# Mutating an antibody Fv against a gammaproteobacterial regulatory protein

Target, a regulatory protein from Gammaproteobacteria (possibly one domain of it): MTLSNLLDLVGVPKVASLCGISQRAVYKWRKSNSLPRTEYTDETNYSVVLSEALNGEYSADFIKEIGKPIKN

Starting Fv: VH: QVQLVQSGAEVKKPGASVKVSCKASGYTFTNYYMHWVRQAPGQGLEWMGTIDPKYDMKNYAQKFQGRVSMTRDTSTSTVYMELSSLRYEDTAVYYCARDLGSLYGPNPPDIVLAIGYWGQGTLVTVSS VL: QSVLTQPASVSGSPGQSITISCTGTSSDVGDLEFVSWYQQHPGKAPKLMIYEVNKRPSGVSSRFSGSKSGNTASLTISGLQAEDEADYYCFSDTDYDEDVFGGGTKLTVL

The site is largely helical and rich in positive charge, with Arg24, Lys28, Lys31 and Arg37 exposed alongside Ser22, Gln23 and Tyr27. Target residues are unprefixed, while H: and L: mark the binder's heavy and light chains, each numbered sequentially. All structures are modelled, and every statement about binding is a prediction drawn from them rather than a measurement. Each round mutates the running best, initially the starting Fv, and is compared with it.

## Round 1: H:D52F and H:Y55H

In CDR-H2, H:Asp52 grazes Gln23 and H:Tyr55 packs against it. Predicted affinity decreases. Both replacements only brush Gln23, and H:Tyr33 and H:Tyr104 lose hydrogen bonds to the target, suggesting that the disturbance spreads to neighbouring loops.

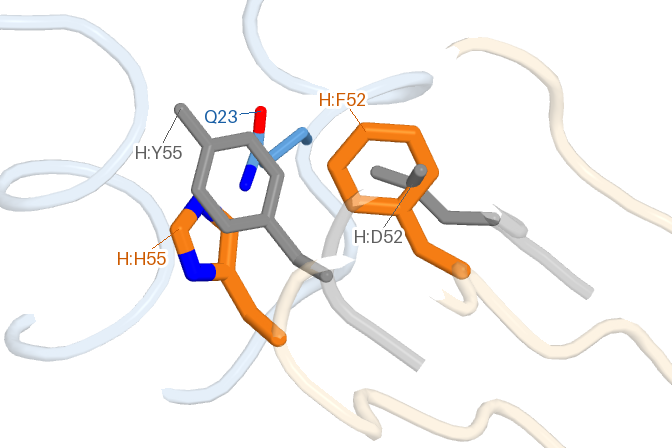
H:D52F and H:Y55H beside Gln23, with old side chains gray, new ones orange and target residues blue. Each close-up shows one of several predicted models, with close polar atoms joined by dashes; only those that persist from model to model count as bonds in the text.

## Round 2: H:I111Y

H:Ile111, in CDR-H3, packs against Tyr27 and hydrogen-bonds to Lys31 through its backbone. Predicted affinity is essentially unchanged, and the running best stays. The tyrosine keeps that bond and packs on Arg24, Lys28 and Lys31, but H:Leu113 loses its packing and H:Asp99 its salt bridge to Arg24. Gains and losses appear to cancel.

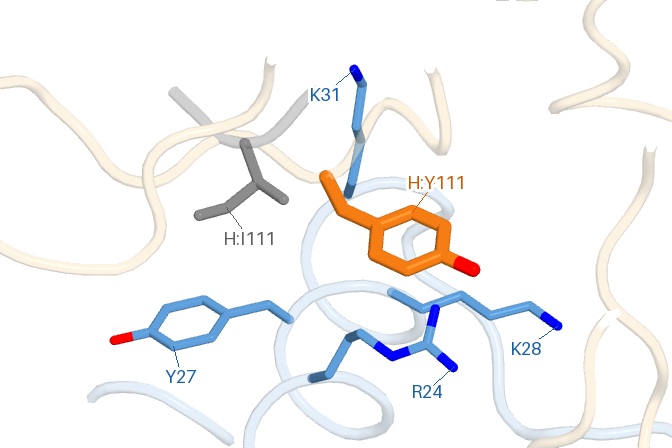
H:I111Y with Arg24, Tyr27, Lys28 and Lys31.

## Round 3: H:P108Y and L:D97T

H:Pro108 has no stable target contact, whereas L:Asp97 hydrogen-bonds to Ser22 and rests against Ala25. The variant is a poorer predicted binder. It cannot be placed reliably, so lost Ser22 bonding and a reshaped CDR-H3 are only possible causes.

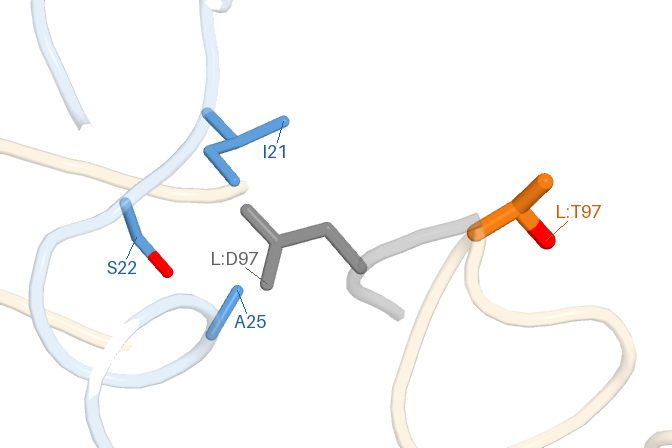
L:D97T near Ile21, Ser22 and Ala25, with the variant overlaid on the earlier pose.

## Round 4: H:D52E and H:I111V

These conservative mutations alter the marginal Gln23 contact of H:Asp52 and the side chain lying against Tyr27. The calculation shows no clear preference, so neither is kept. The glutamate makes no lasting contact, while valine preserves isoleucine's interactions, apparently sufficing at this position.

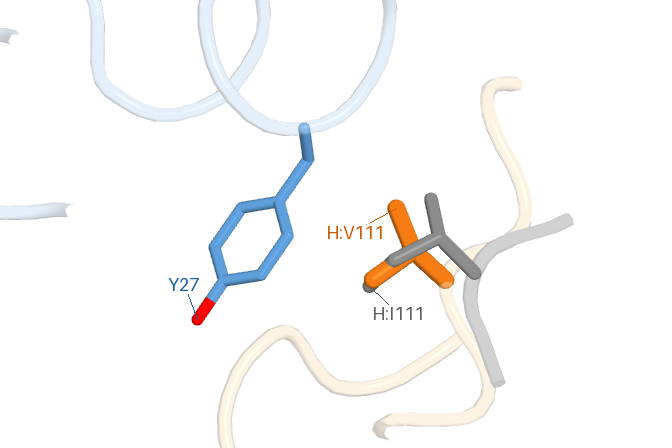
H:I111V beside Tyr27.

## Round 5: H:D52S and L:D28Q

Two charges are removed: H:Asp52 at the edge of Gln23, and L:Asp28, which forms a salt bridge with Arg37. Predicted affinity is lower. Neither replacement engages the target, and H:Tyr104 loses its hydrogen bond to Gln23. The missing salt bridge plausibly contributes.

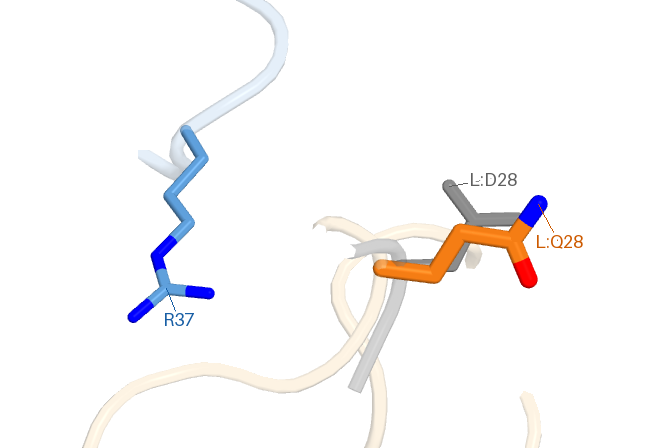
L:D28Q beside Arg37.

## Round 6: H:Y33R and H:A114I

H:Tyr33 packs on Arg24 and hydrogen-bonds to its backbone, while H:Ala114 scarcely reaches that residue. The pair is strongly disfavored by the calculation. No dependable pose emerges, although repulsion between the new arginine and Arg24, or crowding by isoleucine, could be responsible.

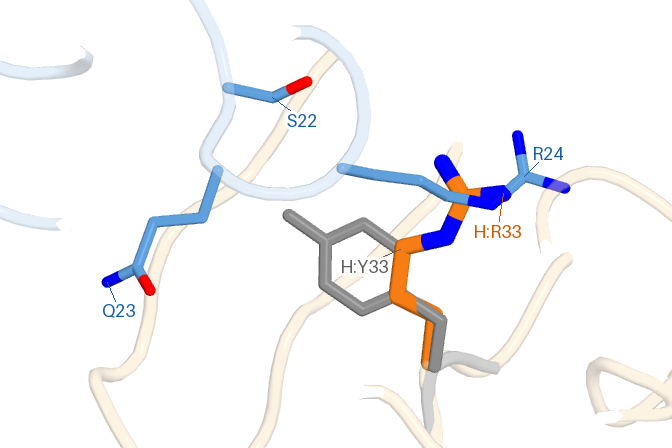
H:Y33R near Ser22, Gln23 and Arg24, with the variant overlaid on the earlier pose.

## Round 7: H:L103W

H:Leu103 sits against Arg24 and Tyr27. With tryptophan here, the Fv is expected to be a weaker binder. The ring additionally reaches Gln23, but H:Tyr55 loses its packing there and H:Tyr33 its bond to the Arg24 backbone. The extra bulk probably displaces these neighbours.

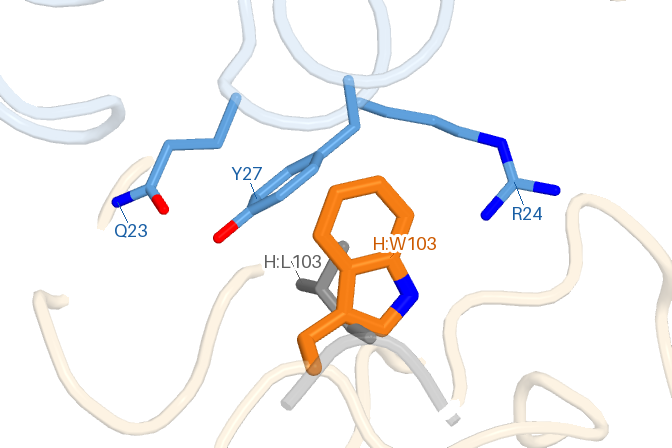
H:L103W with Gln23, Arg24 and Tyr27.

## Round 8: H:L113I

H:Leu113 packs on Arg24 and Lys28, whose long aliphatic stems can accommodate nonpolar partners. Predicted affinity increases, and this variant becomes the running best. Isoleucine touches the same residues, so the contacts do not explain the gain.

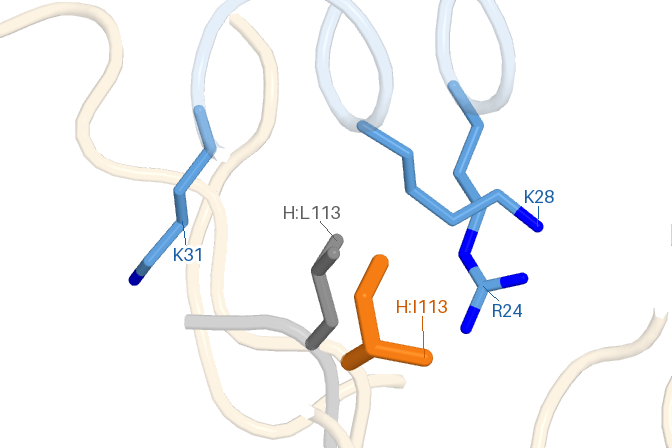
H:L113I with Arg24, Lys28 and Lys31.

## Round 9: H:Y33D and L:D28E

In the running best, H:Tyr33 packs on Ser22 and Arg24 and bonds to the Arg24 backbone, and L:Asp28 pairs with Arg37. The result is a poorer predicted binder. Each new carboxylate hardly reaches its arginine, and some CDR-H3 packing disappears. Opposite charge seems insufficient without suitable geometry.

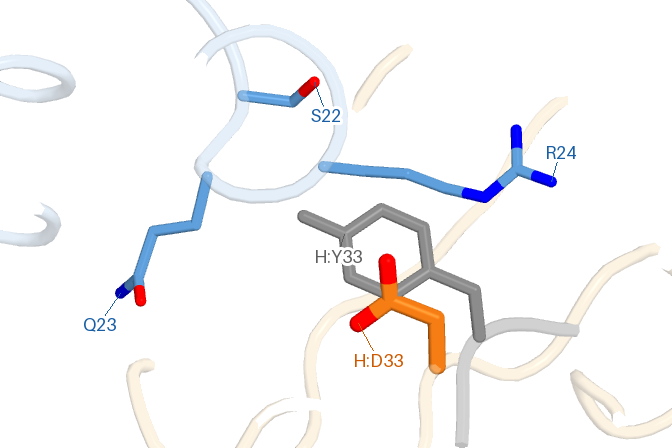
H:Y33D with Ser22, Gln23 and Arg24.

## Round 10: H:N59D and L:D97E

H:Asn59 has no persistent contact, and L:Asp97 engages Ser22 and Ala25. Predicted affinity decreases sharply. The pose shifts: H:Asp59 meets Ser22 and the Gln23 backbone, L:Glu97 disengages, and H:Leu103 leaves Arg24. Either a longer acid fitting poorly or a new one competing for Ser22 could drive this.

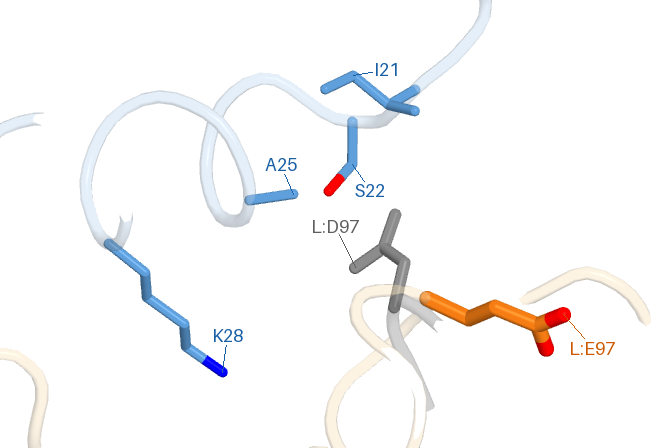
L:D97E with Ile21, Ser22, Ala25 and Lys28.

## Round 11: H:D99S

H:Asp99 forms a salt bridge with Arg24. The calculation disfavors serine, which makes no stable target contact, and L:Asp97 also slips off Ala25. This lone mutation suggests that the charge pair matters.

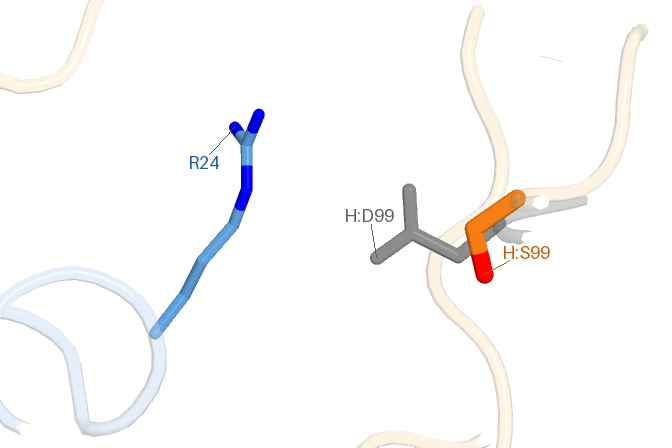
H:D99S beside Arg24.

## Round 12: L:E52G

L:Glu52, in CDR-L2, is salt-bridged to Lys31. Predicted affinity is much lower with glycine. The bridge vanishes, as does the backbone hydrogen bond from H:Ile111 to Lys31, so the glutamate probably holds this lysine in place for both chains.

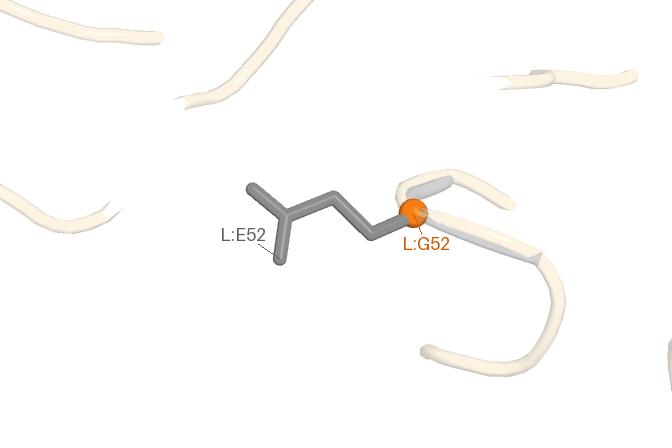
L:E52G, with the old binder overlaid on the new pose and no target residue near enough to draw.

## Round 13: H:Y33L and H:Y104F

H:Tyr33 packs and hydrogen-bonds at Arg24, and H:Tyr104 does the same at Gln23. A weaker binder is expected from this pair. Leucine retains only Arg24 packing, phenylalanine merely skims Gln23 and Tyr27, and H:Leu103 loses Arg24. The tyrosine hydroxyls likely help, though their contributions are not separated.

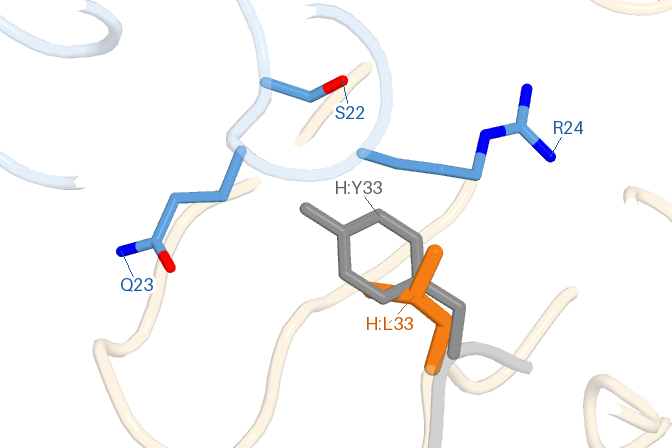
H:Y33L with Ser22, Gln23 and Arg24.

## Round 14: H:I111W and H:I113F

H:Ile111 lies against Tyr27 and Lys31, and H:Ile113 against Arg24 and Lys28. Predicted affinity is higher, and both mutations enter the running best. Tryptophan packs on Tyr27 and Arg30 and keeps the backbone bond to Lys31, while phenylalanine spans Arg24, Tyr27, Lys28 and Lys31. Aromatic faces suit these tyrosine and cationic side chains, and the wider coverage probably outweighs H:Pro109 leaving Tyr27. Neither mutation can be credited alone.

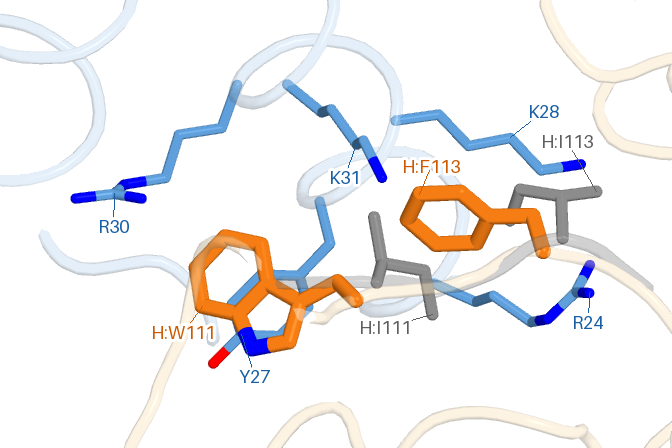
H:I111W and H:I113F with Arg24, Tyr27, Lys28, Arg30 and Lys31.

## Round 15: L:D95L and L:D99E

In CDR-L3, L:Asp95 forms a salt bridge with Arg37, and L:Asp99 pairs with Arg24 and Lys28. This variant is a better predicted binder and becomes the running best. Glutamate preserves its bridges, while leucine packs on Lys28, Trp29 and Pro36, with a backbone hydrogen bond to Trp29. Together, these features may compensate for losing the Arg37 bridge, the H:Tyr33 hydrogen bond and the Arg30 packing of H:Trp111.

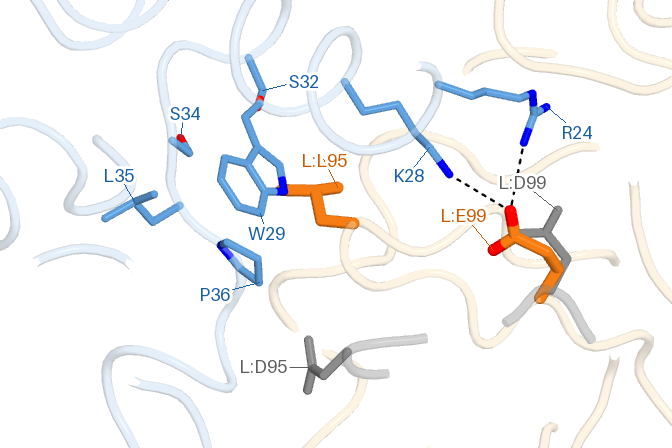
L:D95L and L:D99E near Arg24, Lys28, Trp29 and Pro36, with the old binder overlaid on the new pose.

## Round 16: H:Y55S and L:L95D

H:Tyr55 now only grazes Gln23, while L:Leu95 nestles against Lys28, Trp29 and Pro36. Predicted affinity decreases. Serine makes no lasting contact, and aspartate returns to Arg37, abandoning the Trp29 patch. L:Asp93 also loses a bridge to Arg24, and L:Thr94 a bond to Lys28. This supports a role for leucine, though H:Y55S may contribute.

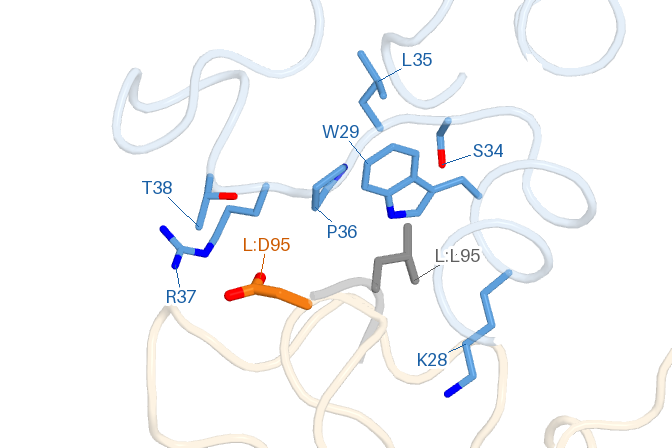
L:L95D with Lys28, Trp29, Pro36 and Arg37.

## Round 17: L:E52R and L:L95N

L:Glu52 pairs with Lys31, and L:Leu95 occupies the Trp29 patch. The combination is disfavored by the calculation. Asparagine retains leucine's contacts, but arginine puts positive charge beside Lys31, and H:Trp111 loses its backbone bond there. Repulsion is the likelier cause, consistent with round 12, although a cost from asparagine remains possible.

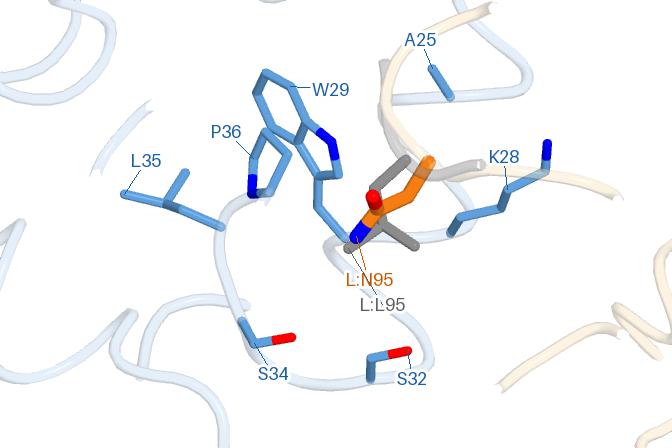
L:L95N with Lys28, Trp29, Ser32 and Pro36.

## Final design

The overall best comes from round 15 and is expected to be a much stronger binder than the starting Fv. It carries H:I111W, H:L113F (by way of isoleucine), L:D95L and L:D99E, and its interface is modelled with confidence.

Final Fv: VH: QVQLVQSGAEVKKPGASVKVSCKASGYTFTNYYMHWVRQAPGQGLEWMGTIDPKYDMKNYAQKFQGRVSMTRDTSTSTVYMELSSLRYEDTAVYYCARDLGSLYGPNPPDWVFAIGYWGQGTLVTVSS VL: QSVLTQPASVSGSPGQSITISCTGTSSDVGDLEFVSWYQQHPGKAPKLMIYEVNKRPSGVSSRFSGSKSGNTASLTISGLQAEDEADYYCFSDTLYDEEVFGGGTKLTVL

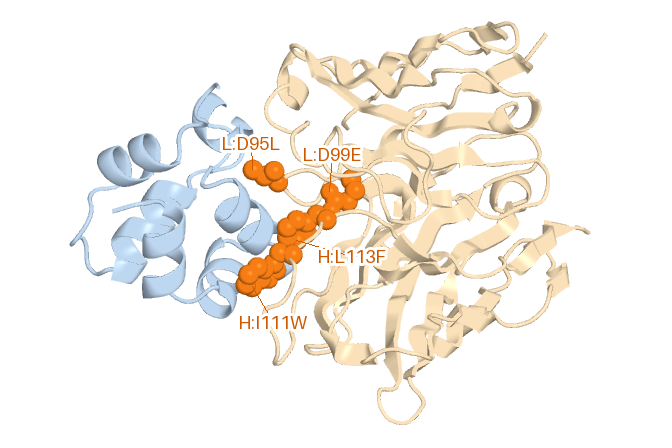
The final complex, with the target pale blue, the binder pale orange and side chains that differ from the start as orange spheres.

## What the predictions favor

This target favors well-placed acids around a nonpolar and aromatic core. Lys31 pairs with L:Glu52 and Arg24 with H:Asp99, the bridges best supported by single mutations, while L:Asp93 and L:Glu99 engage Arg24 and Lys28. H:Trp111 and H:Phe113 together cover Tyr27 and the neighbouring basic side chains, beside the smaller H:Leu103. Leucine at L:95 suits the Trp29 and Pro36 patch, and the final design does without an Arg37 salt bridge. At the polar edge, the predictions favor retaining L:Asp97 at Ser22, H:Tyr104 at Gln23 and H:Tyr33 against Arg24, although these were only changed in pairs.

The calculations argue against removing the acids facing Lys31 and Arg24, placing arginine opposite those residues, enlarging H:103 to tryptophan, or assuming that any added acid will find a partner on this positive surface.